# Designing a minibinder against an excisionase family protein

Our target is an excisionase family DNA binding protein from Promicromonosporaceae, possibly just one domain of it.

Target sequence: MVTTVEASKADANDLVVLDHALEQLPADSPVRALLANLHGSLASGKSATLVEQDAQLSPNQAADLIGVSRPFLLSFMKSGALSFTMVGTHKRIALPDLLEFNERRLAAGKLVAEAAASAASRERATVEAGAPISDEALSELDDL

The site is mostly helical. One stretch runs from target I66 through a short loop to S79 and includes F72 and F76. Another, from F101 to A116, mixes arginines with hydrophobic side chains.

We start from a 91-residue minibinder: HPELYPLENASEEDLEAFHEALQEFLEESDLSPEERELFQGAAYFLLGLNTPEEIENRDPYLEAFLEMMRAAGAPPEQVEKIERAFQALFQ

The predicted pose of the binder on its target:
Amino acid sequence: MVTTVEASKADANDLVVLDHALEQLPADSPVRALLANLHGSLASGKSATLVEQDAQLSPNQAADLIGVSRPFLLSFMKSGALSFTMVGTHKRIALPDLLEFNERRLAAGKLVAEAAASAASRERATVEAGAPISDEALSELDDL
Amino acid sequence: HPELYPLENASEEDLEAFHEALQEFLEESDLSPEERELFQGAAYFLLGLNTPEEIENRDPYLEAFLEMMRAAGAPPEQVEKIERAFQALFQ
Repeated sequence: MVTTVEASKADANDLVVLDHALEQLPADSPVRALLANLHGSLASGKSATLVEQDAQLSPNQAADLIGVSRPFLLSFMKSGALSFTMVGTHKRIALPDLLEFNERRLAAGKLVAEAAASAASRERATVEAGAPISDEALSELDDL
Repeated sequence: HPELYPLENASEEDLEAFHEALQEFLEESDLSPEERELFQGAAYFLLGLNTPEEIENRDPYLEAFLEMMRAAGAPPEQVEKIERAFQALFQ
């Protein structure tokens, strides 16, 4: 089951009632932790989606959940980067596999963005400091 | 204006060409398992750009990826093949 709550549709009374429910749950309850995360997301103006851990997603549901196009998702299923099973003629993606795939994508994306920012900084430093040390000079030092 | 989903209209053939070019690079390069996962994830990131900021930075992100390929020893023709295959997805 996949359920979405738009932040604009969570009224103030909903948040008050949810806060009272949190107070009644034990501090170490996993249900309390889940509801506290929901409350925090809605209170900060973020929409929230609840997905069951054993959910089997269609390609459309999976693409919507991680915010990518359907052709993107299908291409990675075809390449083997995103595991799926067949139920009859229908493709199904397990939620844990989708989340692991998306975490790899986003983690690598941070490194690409950092590299792009570094290139801009090196270009600025090159103008200010003159020519950078060449890779060839560094290689000759290693050969010694 | 509605280019927030840049692969919405990408052909399956163009996506396959990109994946084949990526696989060729990964197989022909002397990459550690960690480097291979990094390049795979970075390619997934580039194909999955989905915020206005990410889409605005598509060209710098592509160039960073290409420079990472060059640093890993990719020959110029492999780098050009990836660049052209990626750009074809957004035509």

Its helix 1 lies against target P71 to S79, helix 2 spans both stretches, and helix 3 meets target V112 to A116. All the structures and binding outcomes here are predictions, with no measurements behind them. Each variant is built on the running best and compared with it, and edits always refer to the binder.

Variant 1. D14G/H19F/F45Y ranks far worse, and the model cannot place it reliably. In helix 1, D14 has no steady contact, while H19 hydrogen-bonds to target S75, which phenylalanine cannot do. In helix 2, F45 rests on target R105, G109 and V112, where an added hydroxyl may fit poorly. Any of the edits could be responsible.

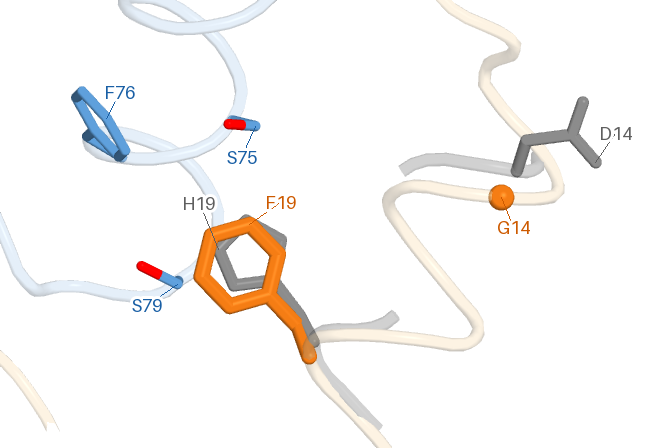
H19F and D14G near target S75, F76 and S79, with old side chains gray, new ones orange and target residues blue. The close-ups each come from a single predicted structure, whose polar contacts are dashed; a bond that most other predictions lack is treated as absent in the text.

Variant 2. L15F leaves predicted affinity about the same. This helix 1 leucine touches target P71 and S75, and phenylalanine also reaches F72. The ring appears to fit, but brings no clear benefit, so the starting design stays.

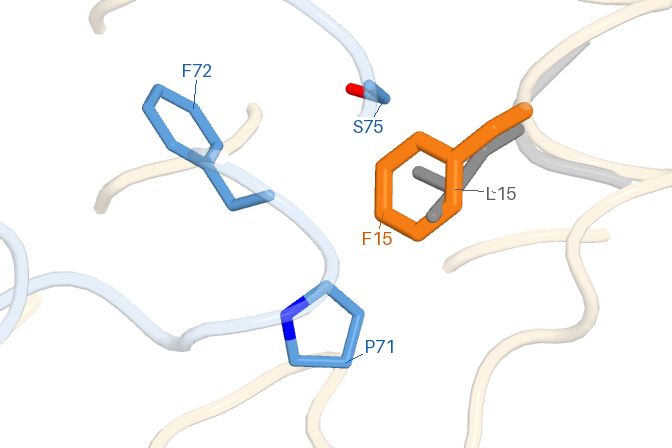
L15F beside target P71, F72 and S75.

Variant 3. With L15W/Y44F/F45Q, predicted binding is far weaker, and no dependable pose emerges. Tryptophan adds bulk at position 15. Y44, which lies in helix 2 against target F76, A81, F101 and R105, loses its hydroxyl. Glutamine puts a polar group against target V112, a plausible cost that we cannot separate from the others.

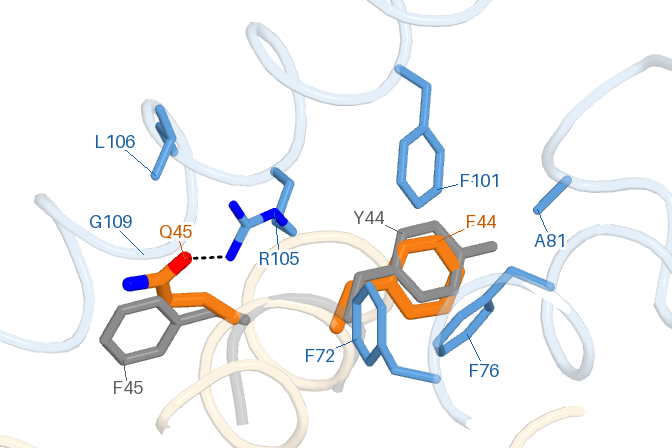
Y44F and F45Q near target F76, F101, R105 and G109.

Variant 4. Y44D/F45L/Y61L also ranks far lower, with its placement uncertain. It removes aromatic rings from helix 2 and from helix 3, where Y61 covers target V112, A113 and A116. Lost hydrophobic surface could explain this, as could a charge beside target F76 and F101.

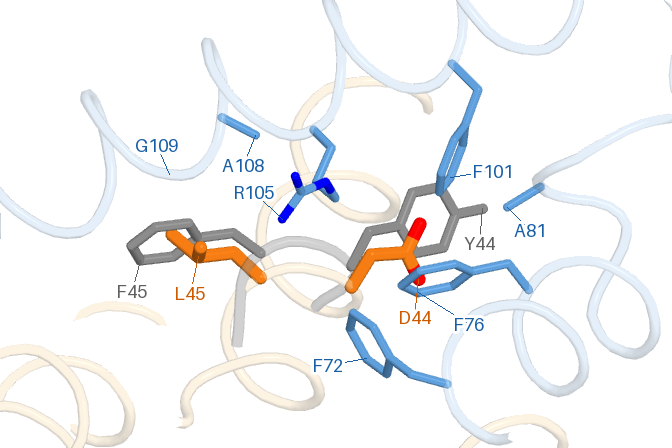
Y44D and F45L near target F76, F101, R105 and G109.

Variant 5. L15F/E35K/G48S ranks better and becomes the running best. F15 again reaches target F72, while position 35 in helix 2 makes no steady contact with either charge. Further along that helix, G48 bonds to target R105 through its backbone; serine also hydrogen-bonds to R105 and packs against it and F72. Binder E12 picks up target L74, and binder N50 loses its packing on G67. Since L15F alone was neutral, the gain probably involves the other edits or their combination.

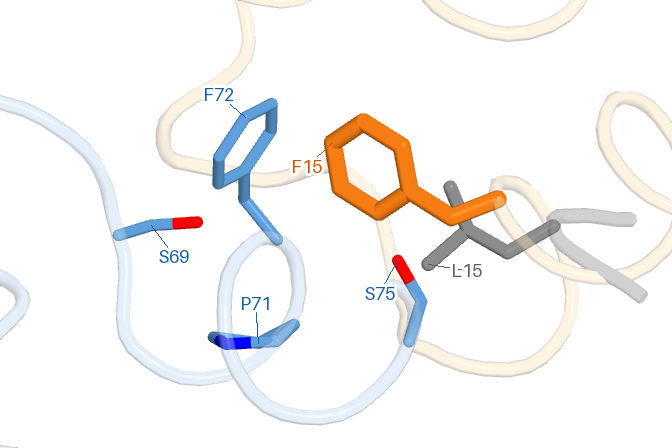
L15F with target S69, P71, F72 and S75.

Variant 6. Predicted affinity is much lower for Y5F/Y44T/L47W, which finds no convincing pose. Y5, in the opening loop, lies on target V68 and S69 and loses only its hydroxyl. Threonine puts a polar, branched side chain at 44. In helix 2, L47 fits against target F72 and F76, where tryptophan may be too large.

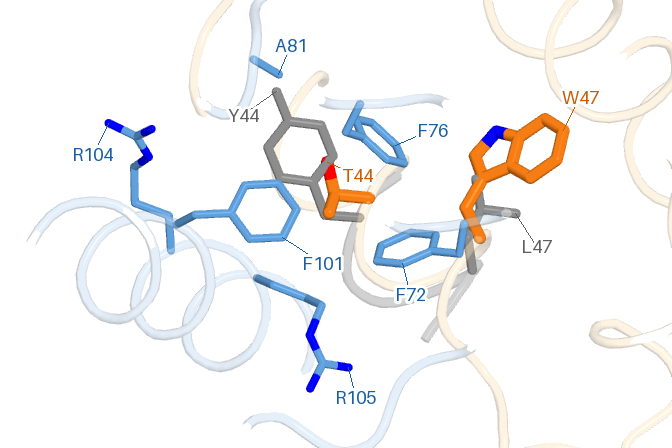
Y44T and L47W near target F72, F76 and F101.

Variant 7. Y5E/E37A/G41K ranks far worse, again without a trustworthy pose. Y5 trades its ring for a charge. In helix 2, E37 grazes target R104, and G41 sits close to R104, R105 and A108. Removing an acid and adding a lysine beside these arginines could cause both repulsion and crowding.

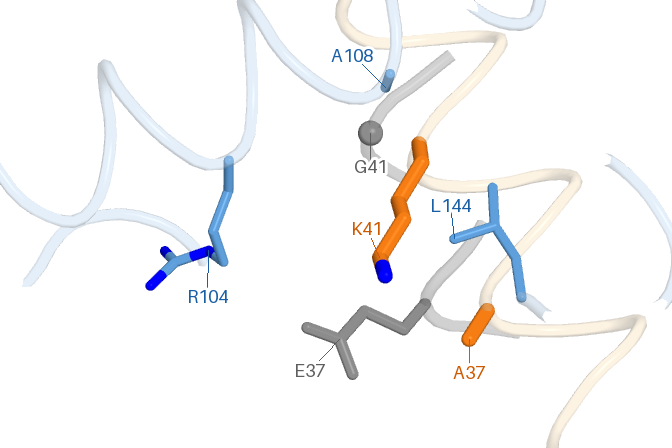
G41K and E37A near target R104 and A108.

Variant 8. For F15V/Y44F/P60G, predicted binding is weaker. Valine keeps target F72 but gives up P71 and S75. F44 leaves target A81 and adds I66, V68 and R105, while position 60 in helix 3 still only brushes A116. Binder E12, E16 and N50 lose contacts too. A looser helix 1 may outweigh the new packing.

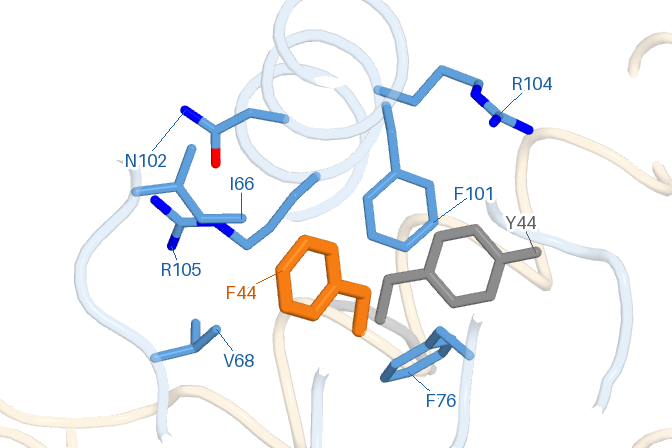
Y44F among target I66, V68, F76, F101 and R105.

Variant 9. A10E/E16M/Y61W ranks lower, and the binder shifts. Loop position 10 loses its faint touch on target P71. Methionine cannot keep the salt bridge from E16, in helix 1, to target K78, and W61 no longer reaches A116. Binder S48 gains target V68, but Y5 and E12 lose their packing, so the cost may be spread widely.

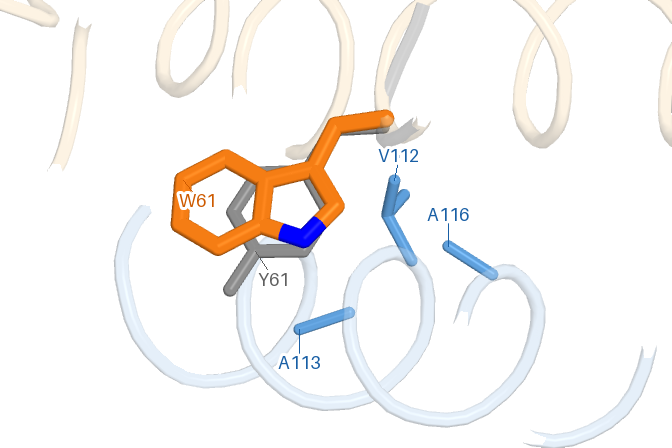
Y61W beside target V112, A113 and A116.

Variant 10. Predicted affinity is higher with L38I/A42G/Y44A, all in helix 2, and this is the new running best. I38 still meets target L111, and position 42 still skims A108 and V112. A44 keeps target F76 and F101, loses A81 and adds F72 and R105. Smaller side chains may let the helix settle closer, offsetting contacts lost by binder E12, E16 and N50, though no single edit can take the credit.

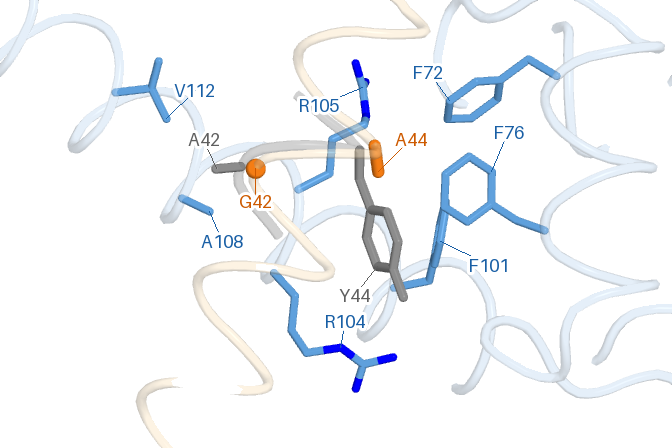
Y44A and A42G facing target F72, F76, F101, R105, A108 and V112.

Variant 11. S48G ranks higher and is carried forward. Serine packs on target V68, F72 and R105 and hydrogen-bonds to R105; the restored glycine keeps just a backbone bond to R105. Here less contact does better, perhaps because glycine lets the backbone approach more comfortably. Serine belonged to an earlier gain, but that need not mean it helped.

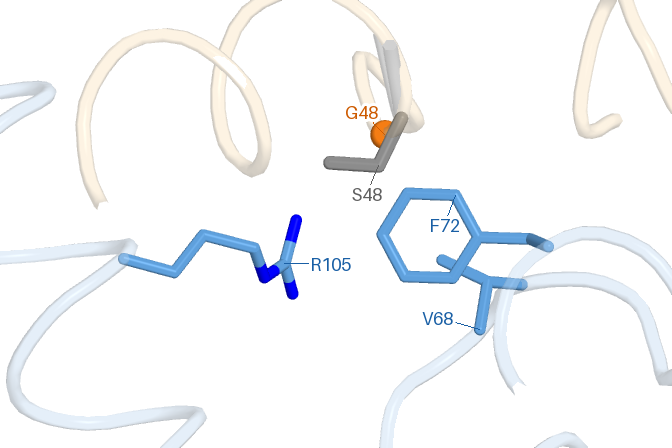
S48G near target V68, F72 and R105.

Variant 12. L47R makes predicted binding far weaker, and the pose becomes unreliable. This time the edit stands alone. Leucine offers a compact hydrophobic surface to target F72 and F76, and a long, charged arginine probably cannot be buried there.

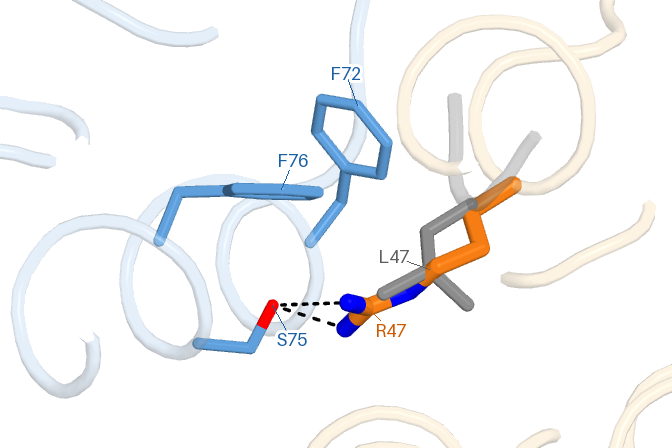
L47R beside target F72, S75 and F76.

Variant 13. L7A/F45M/N50S ranks much lower. Loop position 7 barely meets target S69 either way, and methionine keeps F45's contacts with G109 and V112. In the loop after helix 2, however, serine loses N50's hydrogen bonds to the backbone of target I66 and G67, and binder G48 lets go of R105. Those missing bonds are a plausible cause.

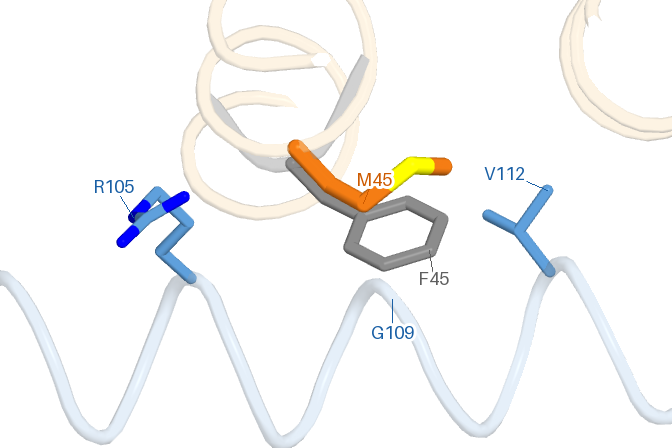
F45M near target R105, G109 and V112.

Variant 14. E12D/F15A/A43L gives much lower predicted affinity. In helix 1, the shorter D12 loses target L74 and S75, and A15 loses P71, F72 and S75. L43 in helix 2 now packs on target F76, and binder L7 gains P71 and F72, but these apparently do not compensate.

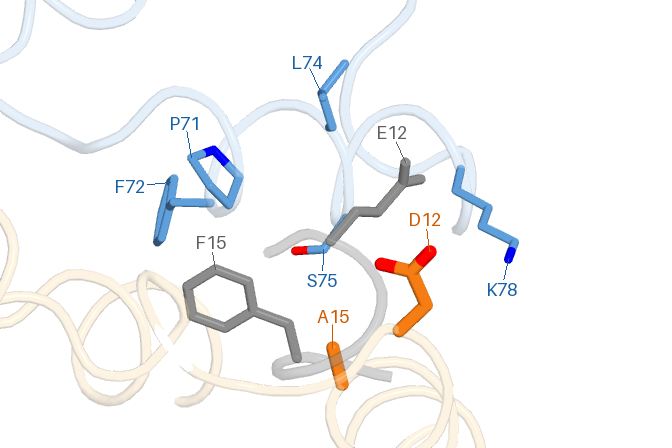
F15A and E12D near target P71, F72, L74 and S75.

Variant 15. With G42V the ranking is essentially unchanged, and glycine stays. Valine turns a glancing approach to target A108 and V112 into real packing, while binder I38 loses L111 and binder M68 loses V112. It looks like an even trade.

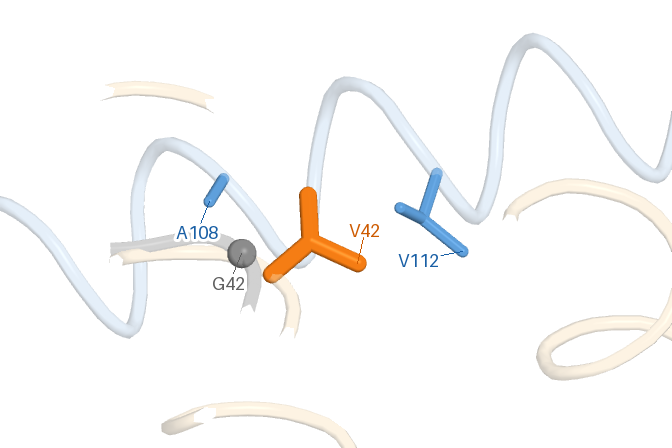
G42V beside target A108 and V112.

Variant 16. H19L/G42M/G48Y ranks worse. L19 still packs on target S75 and F76, but loses S79 and the hydrogen bond to S75. M42 packs on target A108 and V112. Y48 keeps the backbone bond and spreads over target V68, S69 and F72, while binder Y5 loses V68 and S69 and I38 loses L111. The added bulk seems to displace existing contacts.

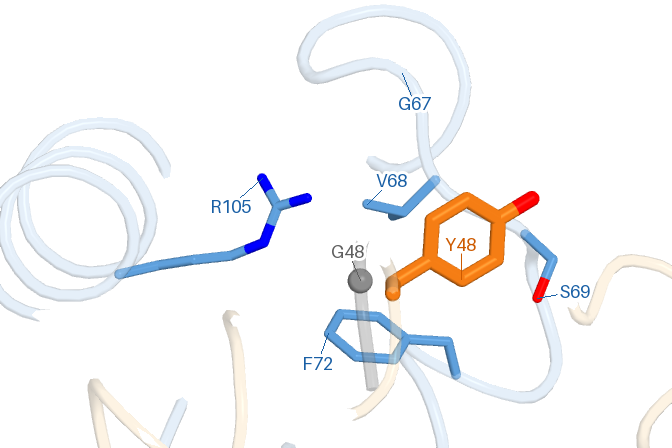
G48Y among target V68, S69, F72 and R105.

Variant 17. Predicted binding is much weaker for A10G/A43T/L47F. Positions 10 and 43 remain marginal to target P71 and F76, respectively. F47 retains target F72 but loses F76, suggesting that shape matters as well as hydrophobicity, although the other edits could affect the binder's own fold.

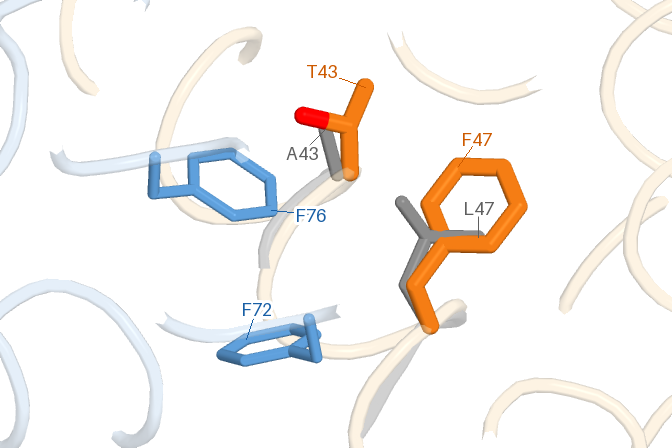
L47F and A43T near target F72 and F76.

Variant 18. E8P/L47I/Y61D ranks lower. Loop position 8 loses a faint contact with target S69, and I47 keeps both F72 and F76. D61 holds only target A113, giving up V112 and A116; a short acid probably suits this hydrophobic patch poorly. Binder F65 gains V112, but F45 loses it and A44 loses F101.

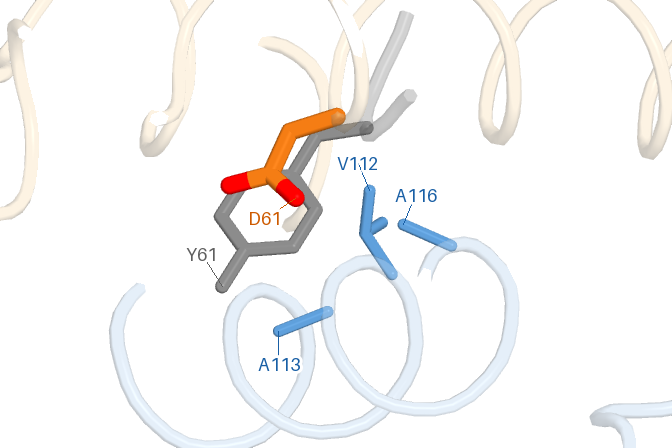
Y61D beside target V112, A113 and A116.

Variant 19. E12D/A44Y/P60A has far lower predicted affinity. D12 again loses target L74 and S75, and position 60 still only grazes A116. The restored Y44 adds target A81 to its packing, while binder E37 loses its packing on R104. Both the shorter acid and the bulkier ring are suspects.

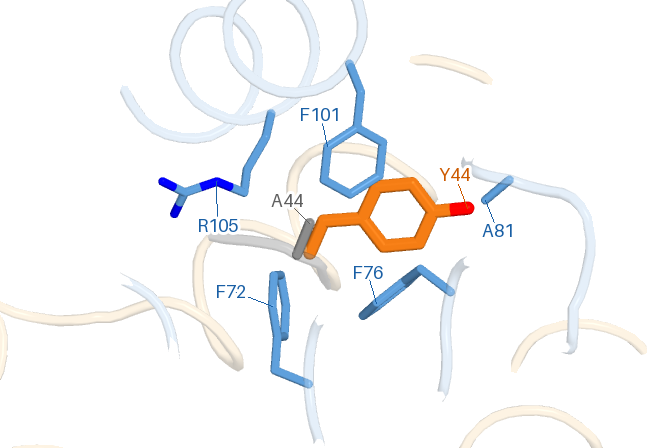
A44Y among target F72, F76, A81, F101 and R105.

The overall best is variant 11, which carries L15F/E35K/L38I/A42G/Y44A. It ranks far better than the start, with a confidently predicted interface.

Final sequence: HPELYPLENASEEDFEAFHEALQEFLEESDLSPEKREIFQGGAAFLLGLNTPEEIENRDPYLEAFLEMMRAAGAPPEQVEKIERAFQALFQ

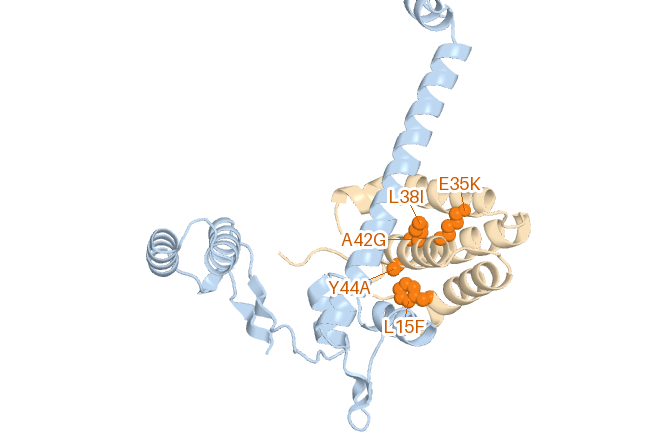
The final complex, with the target pale blue, the binder pale orange and side chains that differ from the start as orange spheres.

So what does this target want? At the center, the predictions favor a close-fitting helix 2, with leucine at 47 against target F72 and F76 and glycine at 48 bonding to R105. The single edits give the clearest evidence here, against arginine at 47 and serine at 48. Grouped edits suggest a small alanine at 44, while 42 accepts glycine or valine.

Around that center, the favored design covers target P71 with binder F15, where leucine does about as well, and the loop at V68 with Y5. Binder I38, F45, Y61, A64 and M68 supply hydrophobic cover for target G109 to A116. Binder E12 needs, it seems, the reach of glutamate to meet L74 and S75. Polar partners complete the interface: binder H19 with target S75, N50 with the backbone of I66 and G67, and E16 and E37 in salt bridges with K78 and R104.

The predictions, mostly from grouped edits, argue against charges on the hydrophobic patches, against shrinking positions 12 and 15, and against giving up those hydrogen bonds. They also give little reward for bulk that gains one contact by displacing another.